The target is a DsrE/DsrF-like family protein, and this is its sequence: MRKGILLLCLFSLIGTQYAMSQRKTKYKAVYQLNSDNDKVIRGTLRNIKNALEDPRLQNKLTIELVAHSGGVALYRKDHPYEELLQDLKARGVILVECENTLKEKKISKDELFPFVNYTPSGNGELIIKQQEGWSYVHP
The binder is a nanobody, numbered straight along the chain, and it started out as: QVQLVESGGGLVQVGGSLRLSCVVSGSISRIYNMGWYRQAPGKRREMVADINNGGSTDYAGSVKGRFTISRDNAKKTSYLQMNNVKPEDTGVYYCRLLDDEAYWGQGTQVTVSS

Here is the predicted structure of the unmutated complex.
Amino acid sequence: MRKGILLLCLFSLIGTQYAMSQRKTKYKAVYQLNSDNDKVIRGTLRNIKNALEDPRLQNKLTIELVAHSGGVALYRKDHPYEELLQDLKARGVILVECENTLKEKKISKDELFPFVNYTPSGNGELIIKQQEGWSYVHP
Amino acid sequence: QVQLVESGGGLVQVGGSLRLSCVVSGSISRIYNMGWYRQAPGKRREMVADINNGGSTDYAGSVKGRFTISRDNAKKTSYLQMNNVKPEDTGVYYCRLLDDEAYWGQGTQVTVSS
Repeated sequence: MRKGILLLCLFSLIGTQYAMSQRKTKYKAVYQLNSDNDKVIRGTLRNIKNALEDPRLQNKLTIELVAHSGGVALYRKDHPYEELLQDLKARGVILVECENTLKEKKISKDELFPFVNYTPSGNGELIIKQQEGWSYVHP
Repeated sequence: QVQLVESGGGLVQVGGSLRLSCVVSGSISRIYNMGWYRQAPGKRREMVADINNGGSTDYAGSVKGRFTISRDNAKKTSYLQMNNVKPEDTGVYYCRLLDDEAYWGQGTQVTVSS
């Protein structure tokens, strides 16, 4: 009953949203995280969730989250962020770690969640995405 | 313009094997994650398998050791090899591509029969 009514009302909305998710989004943002502080990390993740749910941006926004320096703490297997990150990934957030940070801190890729992607340089990633027209956000 | 087309679904006996394919067509910027999700009737869509841009794989605990994800970037294709299937593997399997956008396939039905 509830799903049937939701499906009827949402068939047109879900159908248009599925069609829109198969098209290039209007807005793109690259977020920088360079802190190992739990409040900063959780605040950044909350800000990303809020942006995805903003009525003006909902279903129109692609986000990449680039971690470097202390921000690698977000992506470590032994840190408590896996479920939050899996949720963001399911929502289409691109999760990226700086390889130079791993080299500098002597952190193996095996120590990070296996769903995290890599870029050679976190700063380079930020430069490239801004040149491609992505908005830059450092919460 | 980007489309994901799954194939290889169908009826399979308990303990059997099935190989799903997902072919990506259209203009792709960069490939980050490719993955497979599944949904059984009355349940939420769940991640089954994921492969990142470095080739690292991640699996749901319920399929680890039985399913293998792989990708062929030249063919823009991901594969899900399903071995030793169980009745609880029944569901609609969706491939997913994360490039600068999130793309989903239409889904392919897998039914495990005894």
Every structure and every ranking in what follows was computed from predicted interfaces; nobody has yet measured whether any of these designs binds.

The first design carried Y32F + G54A, and it came out ahead of the starting nanobody in the prediction. In the first binding loop, the binder's Tyr32 had lain against Ile94, Val96 and Asn117 of the target, with a hydrogen bond to the target's Lys129. Phe32 gave up that bond but kept the same packing. In the second loop, binder Gly54 had made no steady contact, while Ala54 rested on the target's Tyr118. My inference is that a purely nonpolar ring suits the Ile94 and Val96 surface. The two changes came together, though, so neither can claim the gain alone. This design became the running best, with Phe32 and Ala54 carried forward.

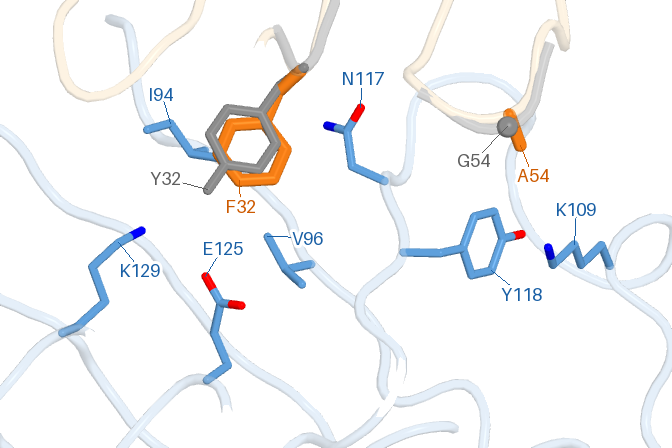
Y32F and G54A in close-up, with the old side chains in gray, the new ones in orange and target residues including Ile94, Val96, Asn117 and Tyr118 in blue. These views use one predicted model apiece and draw its polar contacts as dashes; only those that persist from model to model count as bonds in the text.

Next came A102N, a single change in the third loop, and the modelled interface deteriorated. Binder Ala102 had only grazed the target's Gly92; Asn102 sat lightly near Lys26 instead, and the whole pose moved. Binder Asn33 lost its bond to the backbone of target Phe115, Asp50 lost its salt bridge with Lys89, and Asn52 no longer packed on Phe115. New contacts from Ser29 to Glu132, and from Arg30 to Thr119 and Pro120, did not make up for that in the prediction. Perhaps the larger, polar side chain was hard to place where alanine had been. The running best stayed as it was.

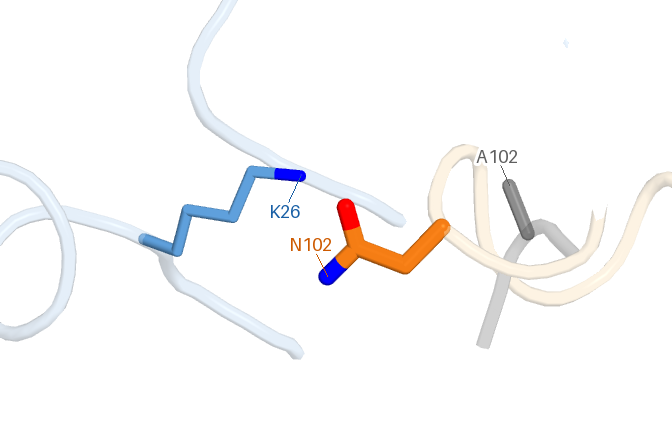
A102N in close-up, with the old binder laid onto the new pose and the target's Lys26 drawn.

The design with N53R + E101G fell far behind in the prediction. Binder Asn53 had held Asn117 through its own backbone and packed on it, while its side chain bonded to the backbone of Tyr118. Arg53 kept only the backbone bond to Asn117. In the third loop, Glu101 had formed a salt bridge with the target's Lys28 and hydrogen bonds at Thr25; Gly101 merely brushed Arg23 and Thr62. Glycine has no side chain, so it could not replace that charge, which probably hurt. How much of the loss belonged to Arg53 is open, and the running best did not change.

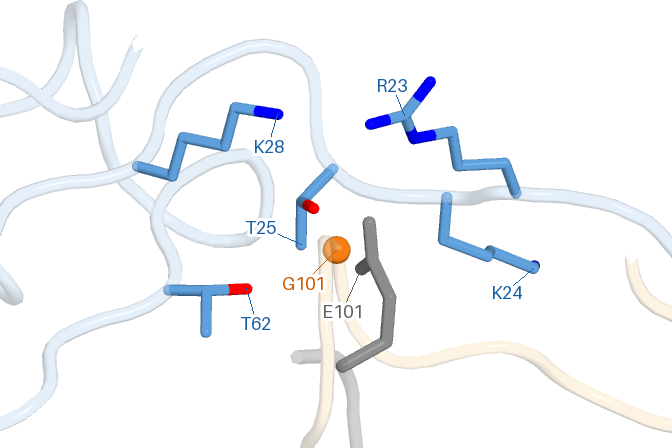
E101G in close-up, with target residues Lys24, Thr25, Lys28 and Thr62 among those drawn.

With N52G + D100E, predicted affinity was far lower. Binder Asn52 had used its side chain to bond to the backbones of target Pro114 and Val116, and it had packed on Phe115. Gly52 only skimmed Asn117. Asp100 had paired with the target's Lys129, bonded to Lys28 through its backbone and leaned on Trp134, although Glu64 and Glu132 brought like charge close by. Glu100 kept the negative charge but held no steady contact. The likeliest reason I can offer is that glycine had nothing with which to make the bonds of Asn52. The pair was tested together, so the blame remains shared, and the running best stood.

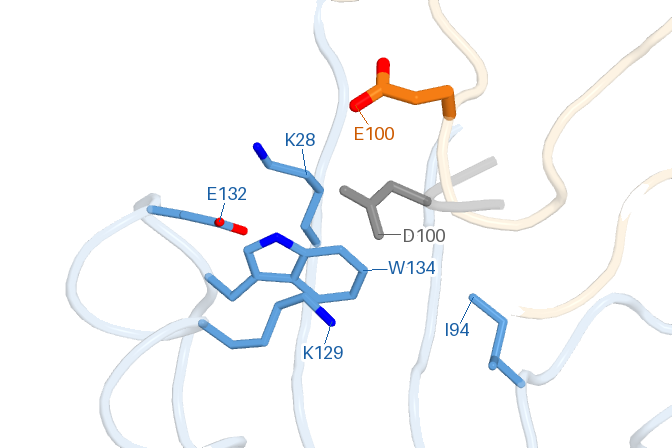
D100E in close-up, with target residues Lys28, Lys129, Glu132 and Trp134 among those drawn.

N52S was tried by itself, and the predicted effect was strongly negative. The serine stayed near Pro114, Phe115, Val116 and Asn117 of the target, but none of the solid contacts of Asn52 survived. The pose shifted as well: binder Asn33 let go of the Phe115 backbone, and Asp58 lost both its bond to Gln86 and its packing on Pro114. Serine is polar but shorter than asparagine, so it may simply not have reached far enough. Here the loss can be pinned on position 52. The running best kept its asparagine.

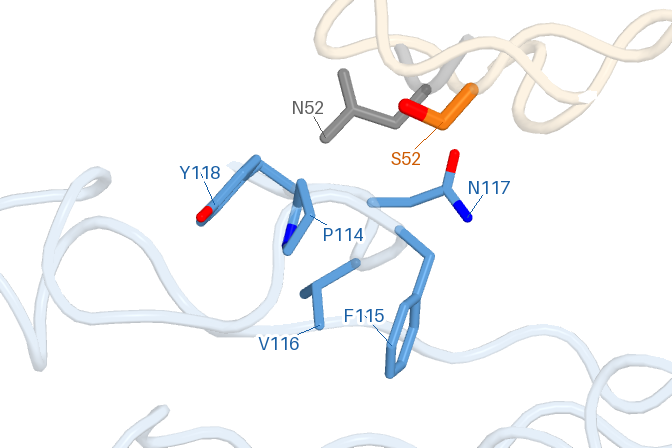
N52S in close-up, with the target's Pro114, Phe115, Val116, Asn117 and Tyr118 drawn.

R96F + A102V, both in the third loop, came out far behind. Binder Arg96 had bonded through its side chain to the backbones of the target's Lys89 and Ala90, whereas Phe96 just touched Lys89. Val102 did pick up a backbone hydrogen bond to Gln22. A phenylalanine side chain cannot hydrogen-bond as arginine does, which would fit the drop, though the valine may have contributed. Neither change was kept.

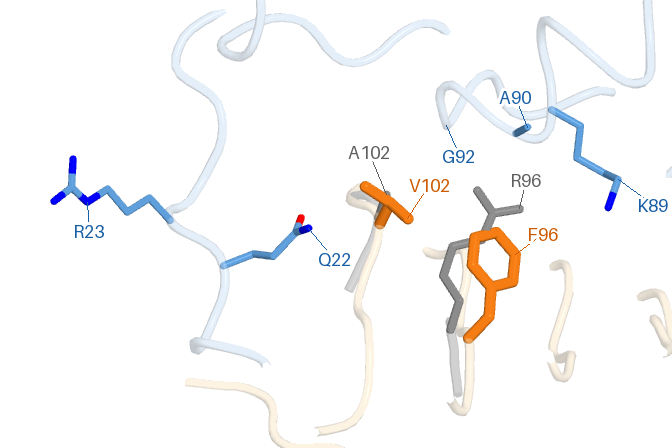
R96F and A102V in close-up, with target residues Gln22, Lys89, Ala90 and Gly92 among those drawn.

The modelled interface also deteriorated badly with D58E + A102P. Binder Asp58 had bonded to the target's Gln86 and packed on Pro114. Glu58 still held Gln86, but it lost Pro114 and came close to Glu82, another negative charge. Pro102 packed on Gly92, while Asn52 slipped off Phe115. Repulsion between Glu58 and Glu82 is a plausible part of the story, but the proline's share cannot be separated out. The running best was unchanged.

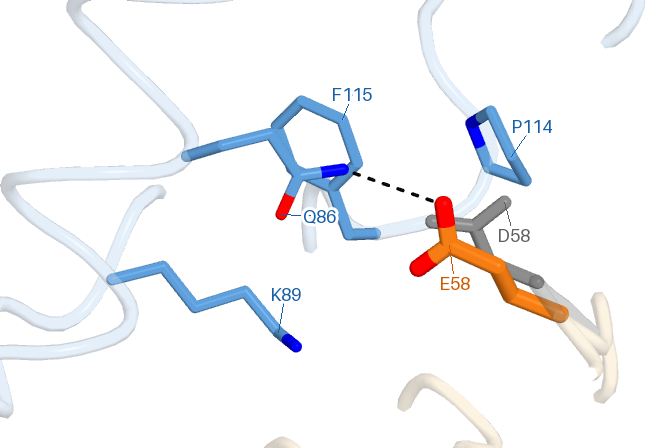
D58E in close-up, with the target's Gln86, Lys89, Pro114 and Phe115 drawn.

Then Y103F, alone, came out behind in the prediction. Position 103 made no steady contact with the target before or after, so its own contacts do not explain the result. What did change was the pose: Asn33 lost the Phe115 backbone, Asp50 lost Lys89 and Asn52 lost its packing on Phe115. Only a hydroxyl group had been removed, which hints that it helped to support the loop from within the binder. Tyr103 stayed in the running best.

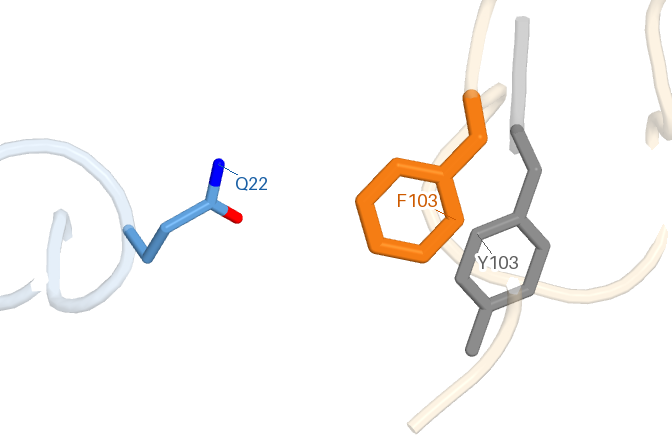
Y103F in close-up, with the old binder laid onto the new pose and the target's Gln22 drawn.

For N33A + R96Y, predicted affinity was much lower. Binder Asn33 had bonded to the backbone of target Phe115 and to Asn117; Ala33 only grazed Asn117. Tyr96 likewise touched Lys89 without the backbone bonds that Arg96 had made there and at Ala90. Alanine has no polar group to replace the asparagine's, so lost hydrogen bonding is a reasonable reading, with the two positions sharing the blame. The running best held.

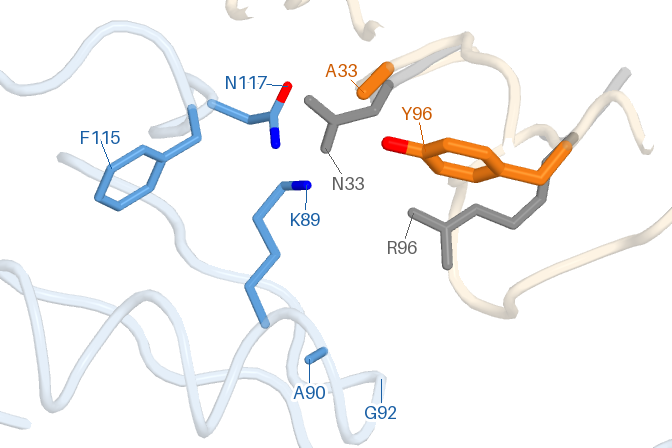
N33A and R96Y in close-up, with the target's Lys89, Ala90, Gly92, Phe115 and Asn117 drawn.

Y103W, another single change, had a negative predicted effect. Like the tyrosine, Trp103 found no steady partner on the target, and again the pose moved, costing the contacts of Asn33 and Asn52 at Phe115 and the salt bridge from Asp50 to Lys89. The larger ring may have disturbed the loop, but the contacts do not settle it. The tyrosine was retained.

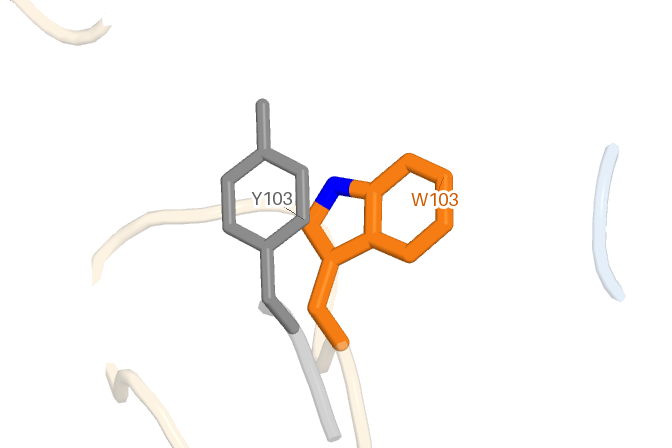
Y103W in close-up, with the old binder laid onto the new pose and no target residue near enough to be drawn.

The design with N33V + A54H ended up far behind the running best. Val33 lost the hydrogen bonds of Asn33 and only skimmed Ile94 and Asn117. His54 actually gained packing, touching the target's Lys109 as well as Tyr118. Elsewhere, Asp50 lost Lys89 and Asp58 lost Gln86. Valine is nonpolar and could not restore the asparagine's bonds, which probably mattered, although the histidine's effect is unknown. The running best went on unaltered.

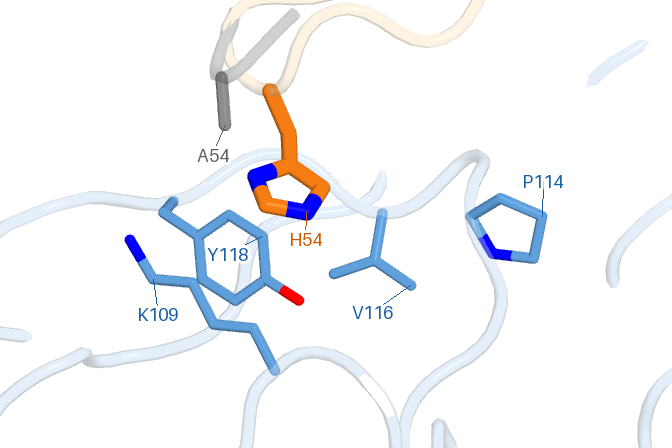
A54H in close-up, with the target's Lys109, Pro114, Val116 and Tyr118 drawn.

F32L + N53P did very poorly in the prediction, and the model could not place the binder with any confidence, so there are no new contacts worth reading. Before the changes, Phe32 had packed on Ile94, Val96 and Asn117, and Asn53 had bonded to Asn117 and to the backbone of Tyr118. Leucine is greasy but not aromatic, and proline lacks the backbone hydrogen that asparagine has; either could have mattered. Both were dropped.

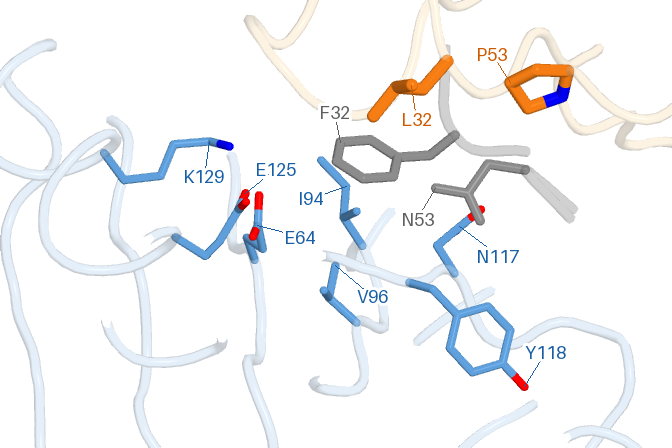
F32L and N53P in close-up, with target residues Ile94, Val96, Asn117 and Tyr118 among those drawn.

Predicted affinity was lower for R30Y + D100T. Binder Arg30 had paired with the target's Glu125, despite having Lys129 nearby. Tyr30 packed on Thr119 and Pro120 instead. Thr100 made no steady contact where Asp100 had reached Lys28, Lys129 and Trp134. Both replacements are uncharged, so salt bridges were lost at each position, a likely cost that the two share. The running best stayed in place.

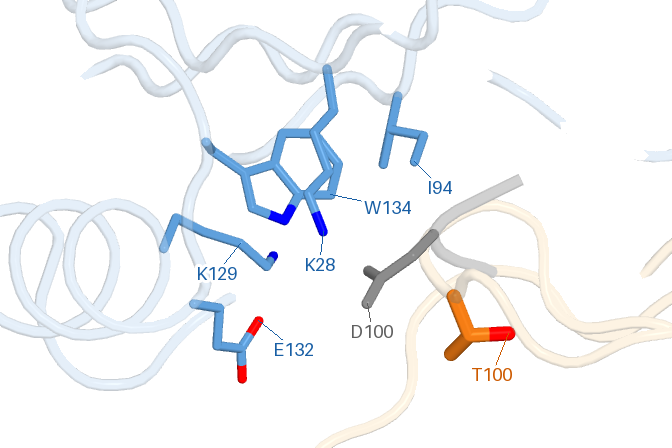
D100T in close-up, with target residues Lys28, Lys129, Glu132 and Trp134 among those drawn.

With D99A, a lone change in the third loop, the modelled interface improved. Both Asp99 and Ala99 only brushed the target's Ile94, so the gain did not come from a new contact at that position. Around it, Asn33 added a backbone bond to Asn117, Asp100 paired with Lys28 and was no longer close to Glu132, and Glu101 paired with Lys26. Some packing on Trp134 and Lys24 was given up. A charged group gains little beside a nonpolar isoleucine, which may be why alanine suited the spot. This became the new running best, so Ala99 joined Phe32 and Ala54.

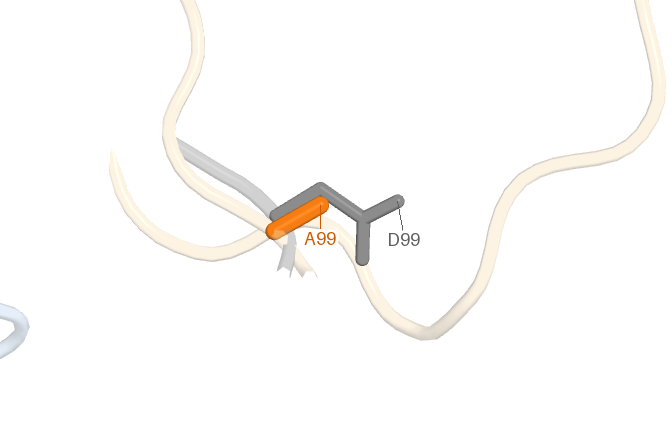
D99A in close-up, with no target residue near enough to be drawn.

On that background, F32D + A102Y fell far behind. Asp32 still touched Ile94 and Asn117 but lost Val96, and although Tyr102 packed on Gly92, Leu98 came away from Ile94. Putting a negative charge against a nonpolar patch is a poor match and probably counted against the design; the tyrosine's part is unclear. Phe32 and Ala102 remained.

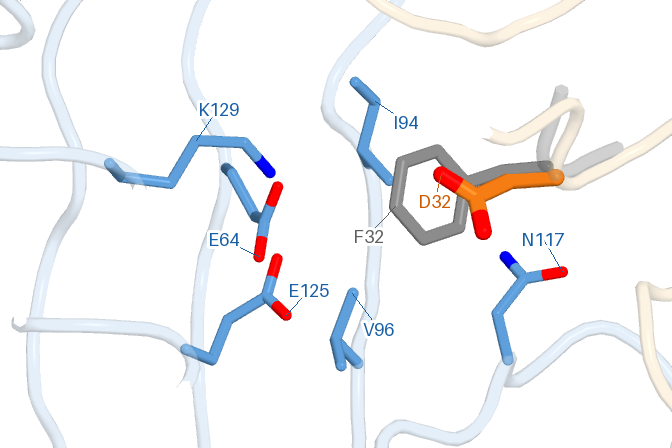
F32D in close-up, with target residues Glu64, Ile94, Val96 and Asn117 among those drawn.

R30Y + S56F brought a large drop in the prediction. Tyr30 bonded to the backbone of the target's Tyr118 and packed on Thr119 and Pro120, but the salt bridge of Arg30 to Glu125 was gone. Phe56 packed on Pro114, as Ser56 had, and on Phe115 too. Meanwhile Asn33 lost its bonds to the Phe115 backbone and through its own backbone to Asn117, and Asp50 lost Lys89. The bulk of Phe56 may have pushed the binder out of place, but Tyr30 changed alongside it. The running best was kept.

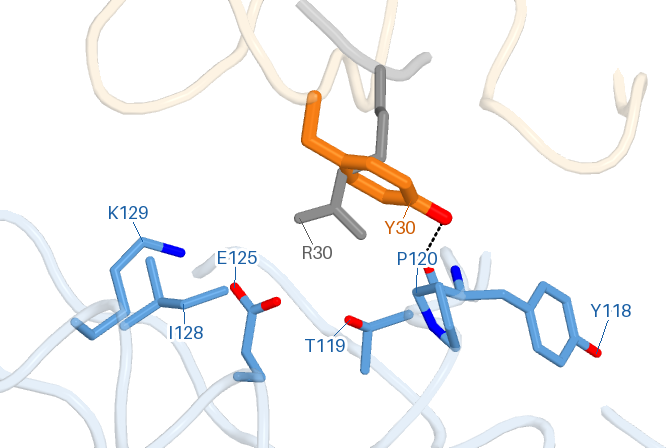
R30Y in close-up, with target residues Tyr118, Thr119, Pro120 and Glu125 among those drawn.

The best design overall was therefore the starting nanobody with Y32F, G54A and D99A, predicted to be far better than where it began: QVQLVESGGGLVQVGGSLRLSCVVSGSISRIFNMGWYRQAPGKRREMVADINNAGSTDYAGSVKGRFTISRDNAKKTSYLQMNNVKPEDTGVYYCRLLADEAYWGQGTQVTVSS

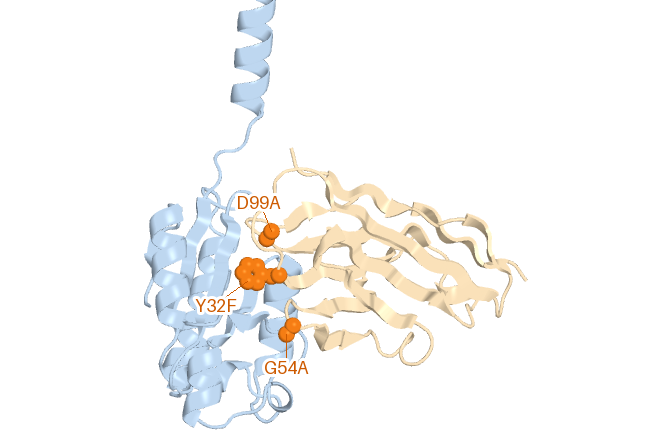
The whole final complex, with the target in pale blue, the binder in pale orange and the side chains that differ from the start as orange spheres.

So what does this target seem to want from a binder? Most clearly, the predictions favor asparagine at position 52, reaching the backbones of Pro114 and Val116; serine alone was far worse. They also favor asparagine at 33 and 53, arginine at 96 for the backbones of Lys89 and Ala90, and a flat, nonpolar phenylalanine at 32 against Ile94 and Val96, though the replacements there were all tested in pairs. Acidic residues at 50, 58, 100 and 101 face a lysine-rich surface and Gln86, but position 50 was never varied, and at 58 and 100 even glutamate appeared in losing pairs, so aspartate looks the safer choice. Arginine at 30 can pair with Glu125. Small residues look best at 54, 56 and 102, with the firmest evidence at 102, where asparagine alone did worse. Alanine is favored over aspartate at 99, and tyrosine at 103, for reasons the contacts do not show. What the predictions advise against is trading the hydrogen-bonding side chains for greasy or shortened ones, or placing charge against the Ile94 and Val96 patch.